Target: an acylphosphatase from Verrucomicrobiota, or possibly one domain of it.

Target sequence: MKAVQVFYEGRVQGVGFRYSVRQIAKGFNVTGWVRNLADGRVELQVSGEAEEVSAFLEGIRQSDLGSLIKKESENALATPPDSRCATGGGFGRDQSARQQ

Starting nanobody, numbered sequentially along the chain: QVQLVESGGGLVQAGGSLRLSCAASGRLPINYFMGWFRQAPGKEREFVAAIRLITGRTYYADSVKGRFTISRDNAKNTVYLQMNSLKPEDTAVYYCAARSGPDTGGMREEEVEYWGQGTQVTVSS

Folding the sequences together gives this model.
């Protein structure tokens, strides 16, 4: 299990970035959310198996979004994000069901 | 639009080896799976092997485990099927296949988005 927070800088707001991230996430077994920040950055929080999280982040970089990203900053998270609490940006919503 | 082109088929004696190649002529997104199905005369097309391009994770039908190896070369947009210890029952047309979506344990025929033309493999006894 790996949980990370990623900040994206560049032409990342007003261009469908959040929507595209959520569509890309459908191809990976990951859970999290993405949101715009008031300072013009986009924040992504994501969790899953380490290989899946790494594959998802690489998928973003290799997509059409990659050319819009000027800078990417990654931080480890102590607590996985809860997609059910995200305001409009969540993905991977059935992760809580696997807890029995 | 993506086209898949197989090569490497042919006639081989039982116990021999062949290596199939499948090149994608367009660019597949890195989140795709590529793989192989085969169809013997009078039989339904069956799954053989698949690889997830972004991770390199592989999947095999039980009938080929230990004998066949799938691999990838992402720089060339190509996957390979190394077929060792070939048997007459491996005789079939081998089709390259590609699909998108999350990892569900390989590739089902109805999930396939792109098919190759097929290449004949004949294993003589």
């Amino acid at each position: 299990m790996k949980a990370v927070q990623v900040f994206y800088e560049g032409r990342v707001q007003g261009v469908g970035f959040r929507y595209s991230v959520r569509q890309i996430a459908k191809g990976f077994n990951v859970t999290g959310w993405v949101r715009n920040l008031a300072d013009g950055r986009v924040e992504l929080q994501v969790s899953g198996e380490a290989e899946e999280v790494s594959a998802f982040l690489e998928g973003i970089r290799q997509s059409d979004l990659g050319s819009l990203i000027k800078k990417e900053s990654e931080n480890a998270l102590a607590t996985p994000p809860d997609s059910r609490c995200a305001t409009g940006g969540g993905f991977g919503r059935d992760q809580s069901a696997r807890q029995q | 639009q993506v086209q898949l082109v197989e090569s490497g088929g042919g006639l081989v004696q039982a116990g021999g080896s062949l290596r199939l190649s499948c090149a994608a002529s367009g660019r597949l997104p890195i989140n795709y799976f590529m793989g192989w199905f085969r169809q013997a005369p009078g039989k339904e097309r069956e799954f053989v092997a698949a690889i997830r391009l972004i991770t390199g994770r592989t999947y095999y039908a039980d009938s080929v485990k230990g004998r066949f190896t799938i691999s990838r070369d992402n720089a060339k947009n190509t996957v390979y099927l190394q077929m060792n210890s070939l048997k007459p029952e491996d005789t079939a047309v081998y089709y390259c296949a590609a699909r998108s979506g999350p990892d569900t344990g390989g590739m089902r025929e109805e999930e396939v988005e792109y098919w190759g033309q097929g290449t004949q493999v004949t294993v003589s006894s």

All structures and binding effects here are predictions, made by assessing modelled interfaces rather than by measurement.

## Variant 1: Ile30Asn

Ile30Asn is evaluated for its effect on binding to the target, and the predicted call is neutral. Ile30, in the binder's CDR1, rests against target Gln62. Asparagine keeps that contact and adds a hydrogen bond to the same residue. The bond may only repay the cost of taking a polar amide out of water. The starting design remains the running best.

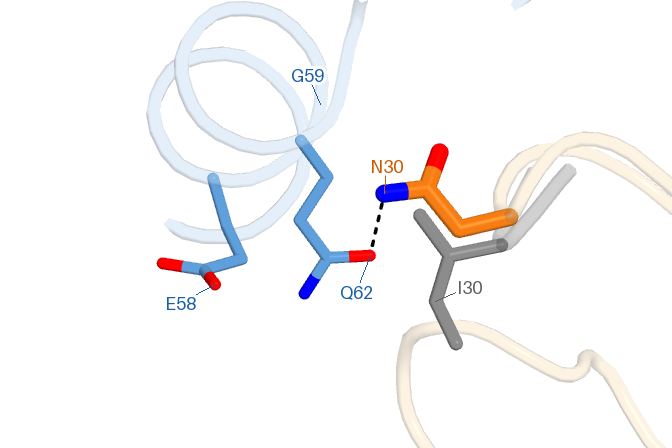
Ile30Asn beside target Glu58, Gly59 and Gln62, with the old side chain gray, the new one orange and target residues blue. Here and below, any dashes link polar atoms that lie close in one sampled model; the discussion ignores those that don't recur across predictions.

## Variant 2: Ile54Gln

In the Ile54Gln variant, predicted recognition of the target is poorer than in the running best. Ile54, in CDR2, lies against target Phe28, Ala55 and Glu58. With glutamine, the binder cannot be placed reliably, so its new contacts are unknown. A flexible amide is probably a poor partner for an aromatic ring and a methyl group. Ile54 stays.

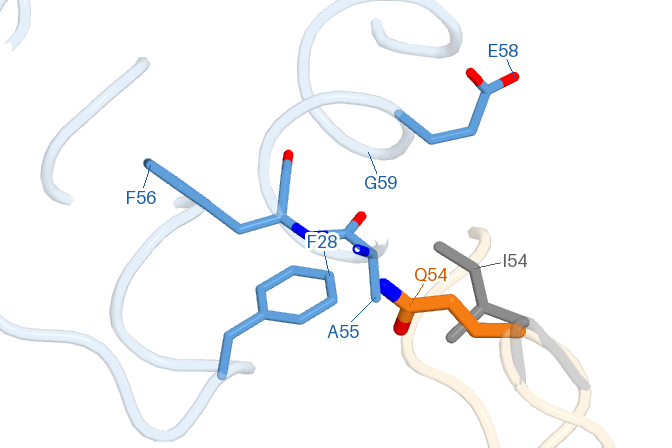
Ile54Gln laid onto the earlier pose, near target Phe28, Ala55, Phe56, Glu58 and Gly59.

## Variant 3: Arg52Lys

Quick pass on Arg52Lys: it seems to hurt predicted binding badly. Arg52, in CDR2, does three jobs on the target: it hydrogen-bonds to the Gly27 backbone, leans on Phe28 and forms a salt bridge with Glu52. Lysine keeps the charge, yet no dependable binding arrangement emerges. This suggests that arginine's flat guanidinium group, which can engage several partners at once, matters beyond its charge. Arg52 is retained.

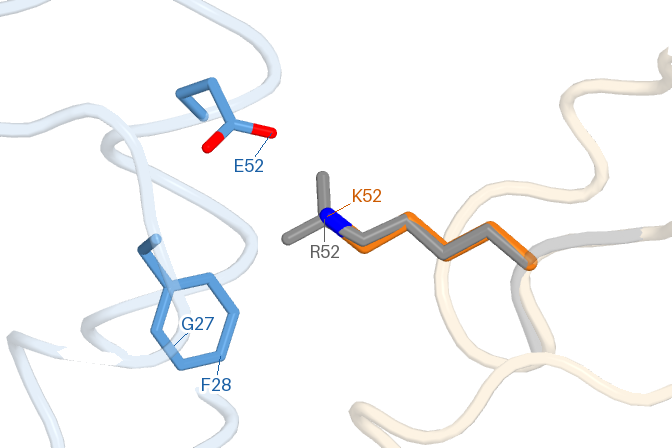
Arg52Lys overlaid on the earlier pose, with target Gly27, Phe28 and Glu52.

## Variant 4: Ile54Lys

With Ile54Lys in place, the binder is predicted to underperform the running best by a wide margin. Lysine could in principle pair with target Glu58, but the modelled complex is too uncertain to show any such bridge. Bringing a charge onto target Phe28 and Ala55 plausibly costs more than the nearby acid can return. The change is dropped.

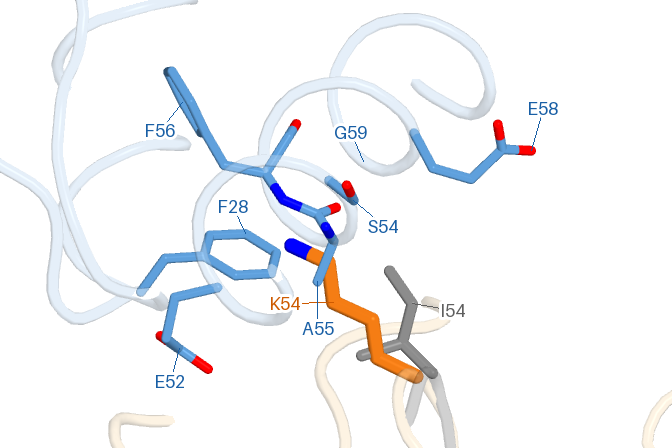
Ile54Lys laid onto the earlier pose, among target residues including Phe28, Glu52, Ala55 and Glu58.

## Variant 5: Gly101Thr

Gly101Thr is assessed for its effect on binding, and the computed call is unfavorable. Gly101, in CDR3, only grazes target Gly27, and threonine leaves the binder's position in doubt. So small a contact explains little. Glycine may allow a backbone shape or close approach that a branched side chain hinders. Gly101 stays.

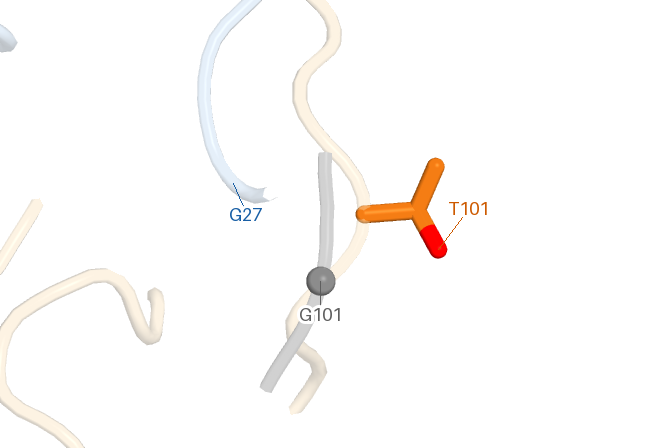
Gly101Thr next to target Gly27.

## Variant 6: Ile54Asn

In the Ile54Asn variant, modelled recognition of the target is much poorer than in the running best. Asparagine is near isoleucine in size but polar, and it gives no trustworthy complex. The likely loss is the nonpolar surface that isoleucine presents to target Phe28 and Ala55. The running best is unchanged.

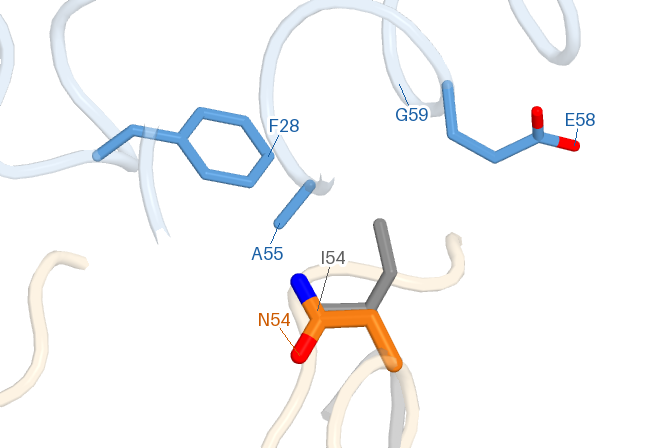
Ile54Asn set on the earlier pose, with target Phe28, Ala55, Glu58 and Gly59.

## Variant 7: Arg52His

Quick pass on Arg52His: it looks harmful to predicted binding. Histidine is flat and can hydrogen-bond, but it is shorter than arginine and mostly uncharged at neutral pH. The binder's placement becomes uncertain, presumably because the ring cannot link the target's Gly27 backbone and Glu52 as arginine does. The change is set aside.

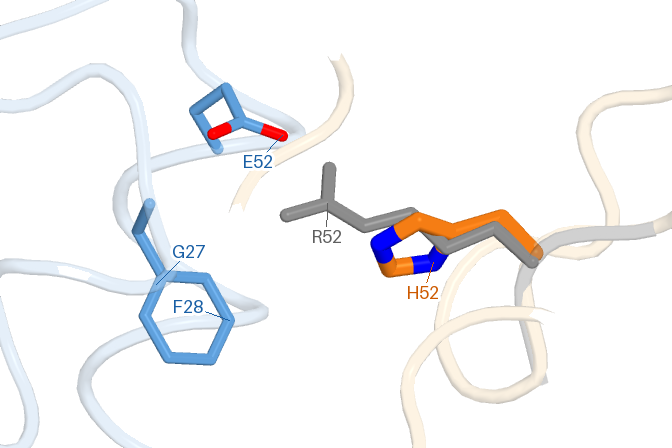
Arg52His laid onto the earlier pose, facing target Gly27, Phe28 and Glu52.

## Variant 8: Ile54Phe

With Ile54Phe in place, the binder is expected to underperform the running best. Phenylalanine keeps the position hydrophobic, yet the model finds no convincing way to seat the binder. Nonpolar character alone is apparently insufficient: the space by target Phe28, Ala55 and Glu58 may suit a compact, branched chain better than a broad ring. Ile54 is kept.

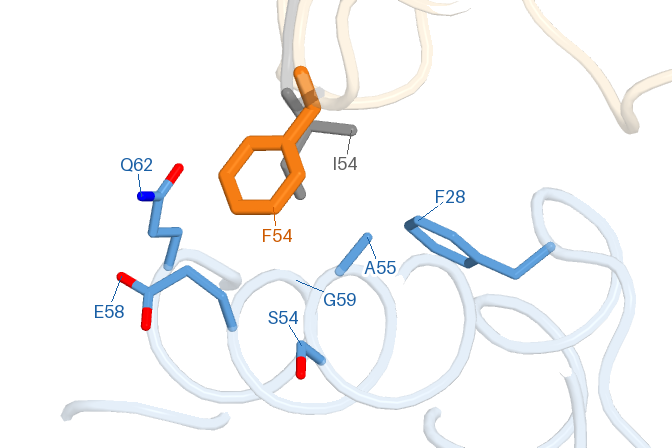
Ile54Phe among target Phe28, Ser54, Ala55, Glu58, Gly59 and Gln62.

## Variant 9: Pro102Ala

Pro102Ala is evaluated for its effect on binding, and the prediction comes out neutral. Pro102, in CDR3, sits against target Gly27, whereas alanine touches neighboring Phe28. One small nonpolar contact replaces another, which suggests that the proline ring is not essential here. With no clear gain, Pro102 stays.

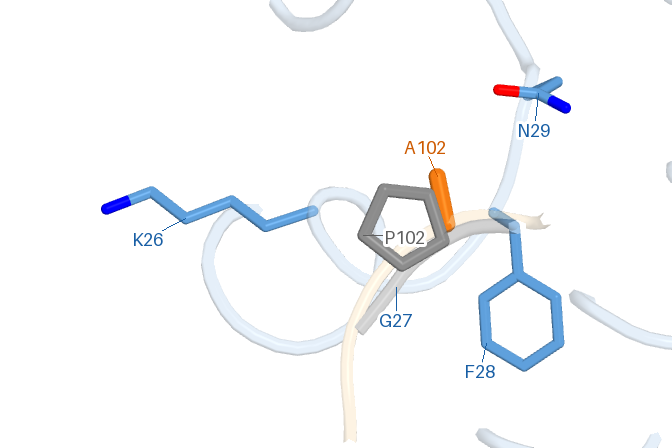
Pro102Ala beside target Lys26, Gly27, Phe28 and Asn29.

## Variant 10: Ile54Ser

In the Ile54Ser variant, computed recognition of the target falls below that of the running best. Serine is small and polar, and the complex is again poorly defined. It probably leaves unfilled the space that isoleucine occupies against target Phe28, Ala55 and Glu58. Taken with the earlier substitutions, this points to a need for both shape and hydrophobicity. Ile54 remains.

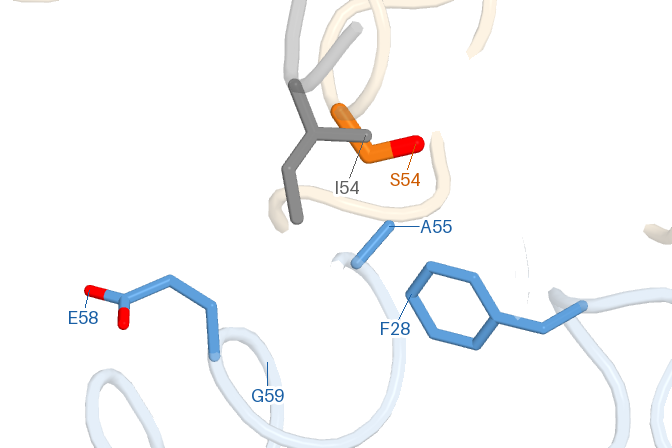
Ile54Ser near target Phe28, Ala55, Glu58 and Gly59.

## Variant 11: Gly101Phe

Quick pass on Gly101Phe: it seems to weaken predicted binding. A large ring replaces a residue that merely brushes target Gly27, and the binder no longer settles into a reliable position. As with threonine, the added atoms may crowd the target or distort CDR3. The change is not carried forward.

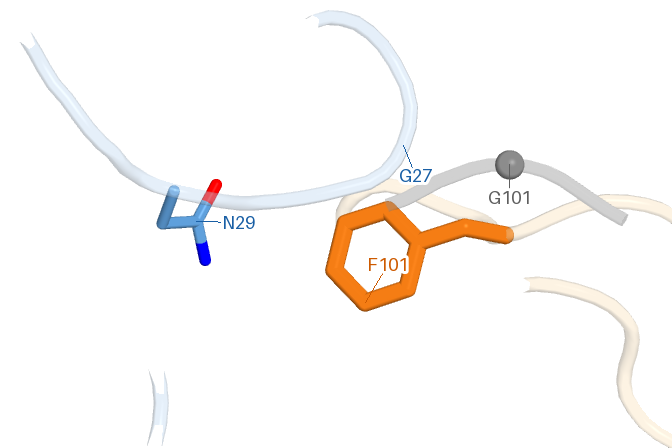
Gly101Phe with target Gly27 and Asn29.

## Variant 12: Arg52Ile

With Arg52Ile in place, the binder is predicted to underperform the running best. Isoleucine might still touch target Phe28, but its side chain can make neither the Gly27 hydrogen bond nor the Glu52 salt bridge. No credible complex results. The contacts do not explain why lysine, the closer chemical relative, fares worse still. Arg52 stays.

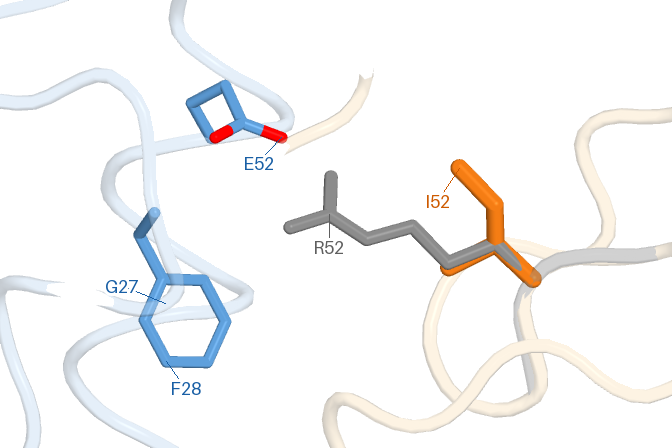
Arg52Ile placed on the earlier pose, with target Gly27, Phe28 and Glu52.

## Variant 13: Gly101Asn

Gly101Asn is checked for its effect on binding, and the modelled call is unfavorable. The light touch on target Gly27 gives way to an uncertain placement, although asparagine can often adopt backbone shapes typical of glycine. Branched, aromatic and amide replacements all lose ground, so having no side chain appears to be the useful feature. The starting design is still the running best.

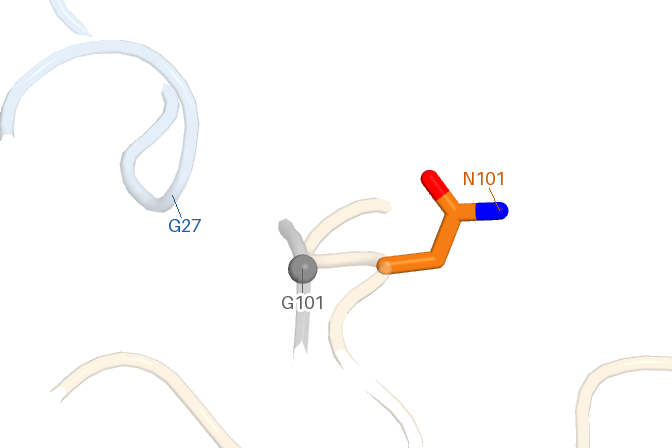
Gly101Asn alongside target Gly27.

## Variant 14: Thr55Arg

In the Thr55Arg variant, predicted recognition of the target is greatly improved over the running best. Thr55, in CDR2, touches only target Glu51. Arginine forms a salt bridge with that glutamate and also lies against Ser54 and Ala55 on the same target helix. Meanwhile, binder Arg57 switches its salt bridge from target Glu51 to Glu49.

Two acidic residues now each have a positive partner, and the longer side chain covers more of the helix. Both effects plausibly contribute. This variant becomes the running best.

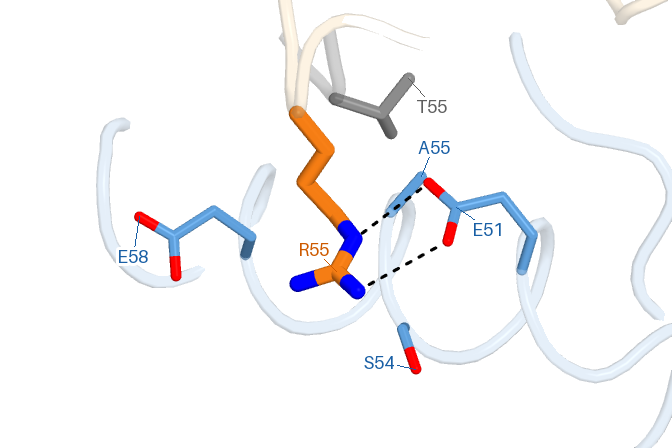
Thr55Arg with the old binder laid onto the new pose, beside target Glu51, Ser54, Ala55 and Glu58.

## Variant 15: Tyr32Ile

Quick pass on Tyr32Ile: it seems to help predicted binding. Neither side chain at this CDR1 position keeps a steady contact with the target, but others shift. Binder Asn31 gains a hydrogen bond to the target's Gly27 backbone, Ile30 moves from target Gln62 to Ser63, and Pro102 loses a contact with target Phe28.

The benefit is presumably indirect, perhaps because the smaller residue lets CDR1 settle differently. Tyr32Ile joins Thr55Arg in the running best.

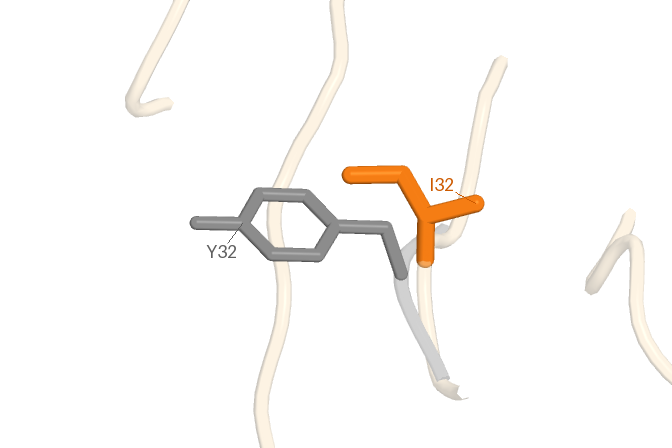
Tyr32Ile, with no target residue close enough to be drawn.

## Variant 16: Asn31His

With Asn31His in place, the binder is predicted to outperform the running best. Asn31, in CDR1, hydrogen-bonds to the target's Gly27 backbone and touches Phe28. Histidine gives up the bond and rests against both residues. Binder Ile30 trades target Ser63 for Ile24 and Gln62, and binder Ile54 picks up target Gly59.

A flat ring seems to suit the surface left exposed by glycine, and the broader packing may outweigh the lost bond. His31 is carried into the running best.

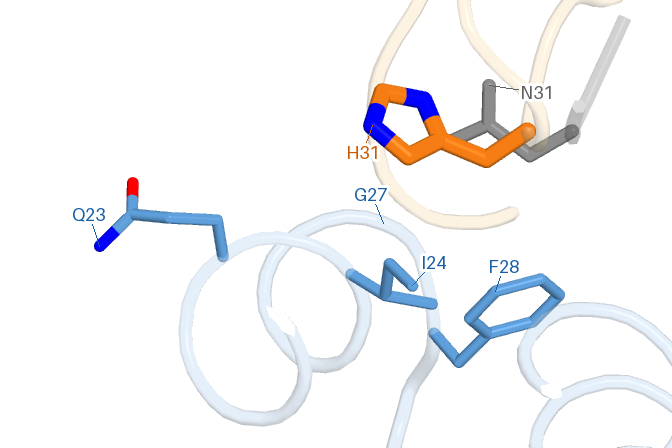
Asn31His near target Gln23, Ile24, Gly27 and Phe28.

## Variant 17: His31Asp

His31Asp is evaluated for its effect on binding, and the predicted call is strongly unfavorable. The ring that covers target Gly27 and Phe28 is gone, and the binder cannot be positioned with confidence. Similarly sized asparagine is accommodated here, so charge is the likelier problem. A carboxylate is costly to bury and ordinarily cannot donate a hydrogen bond to a backbone carbonyl. His31 stays.

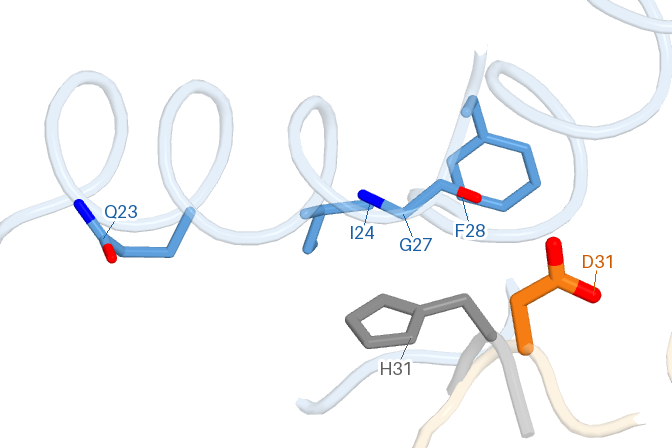
His31Asp with target Gln23, Ile24, Gly27 and Phe28.

## Variant 18: Asp103Asn

In the Asp103Asn variant, expected recognition of the target is poorer than in the running best. Asp103, in CDR3, hydrogen-bonds through its backbone to target Asn29 and lies near the like-charged target Glu52. Asparagine keeps the bond and removes the apparent repulsion, while binder Ile54 gains a contact with target Phe28.

These contacts do not account for the decline. The aspartate might help organize the binder's own loops, but that is conjecture. Asp103 is retained.

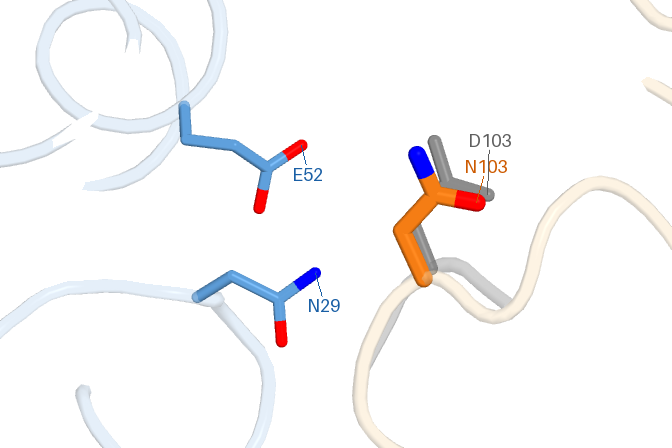
Asp103Asn beside target Asn29 and Glu52.

## Variant 19: Arg55Gly

Quick pass on Arg55Gly: it seems to hurt predicted binding severely. In the running best, Arg55 bridges to target Glu51 and runs along Ser54, Ala55 and Glu58. Glycine keeps only a faint touch on Ala55. New contacts from binder Ile30 to target Ser63 and binder Ile54 to target Phe28 do not compensate. As with threonine, lacking both charge and reach appears costly, though their shares cannot be separated. Arg55 stays.

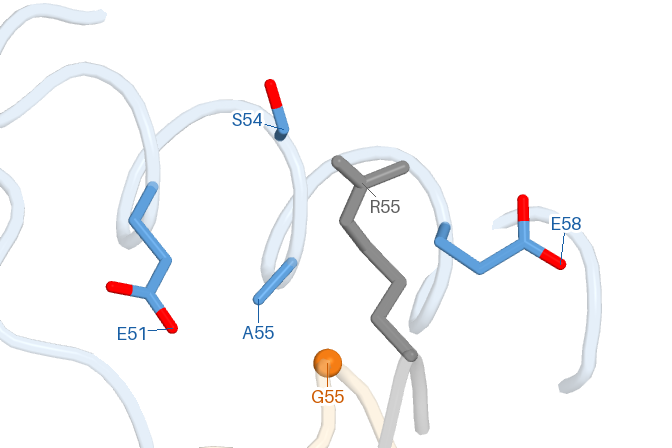
Arg55Gly against target Glu51, Ser54, Ala55 and Glu58.

## What this target wants

The best design overall carries Asn31His/Tyr32Ile/Thr55Arg. Its interface is modelled with confidence, and its predicted binding is far better than that of the starting nanobody.

Final sequence: QVQLVESGGGLVQAGGSLRLSCAASGRLPIHIFMGWFRQAPGKEREFVAAIRLIRGRTYYADSVKGRFTISRDNAKNTVYLQMNSLKPEDTAVYYCAARSGPDTGGMREEEVEYWGQGTQVTVSS

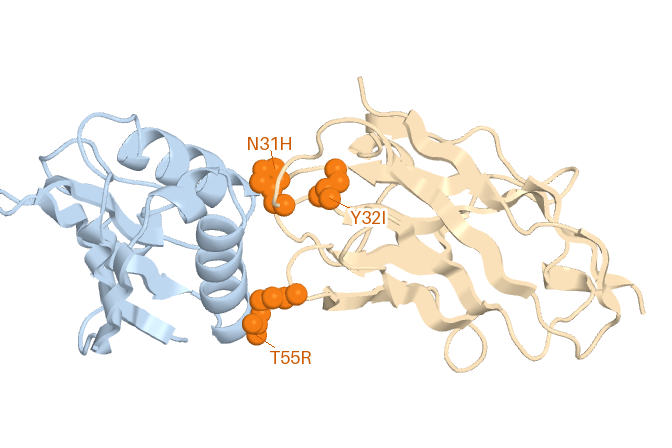
The whole final complex, with the target pale blue, the binder pale orange and side chains that differ from the start as orange spheres.

The predictions favor a binder that sets long, positive side chains against the target's acids. Arg55 pairs with target Glu51 and covers the adjoining helix, while Arg52 pairs with target Glu52 and leans on Phe28. Shortening either is disfavored, and even lysine does not substitute at binder position 52. Binder Arg27 also bridges to target Asp64, although no variant tests its importance.

Among these charges, the predictions favor close packing. Binder position 54 prefers compact, hydrophobic isoleucine, which finally contacts target Ala55, Glu58, Gly59 and Gln62. Position 31 does best with histidine over target Gly27 and Phe28, supported indirectly by isoleucine at 32. Binder positions 30 and 102 seem more forgiving, accepting asparagine and alanine respectively in the starting design.

The predictions argue against polar, charged or bulky aromatic residues at binder position 54, an acid at 31, and added side chains at Gly101. They also favor keeping binder Asp103 despite its closeness to target Glu52, so removing an apparent charge clash should not be assumed to help.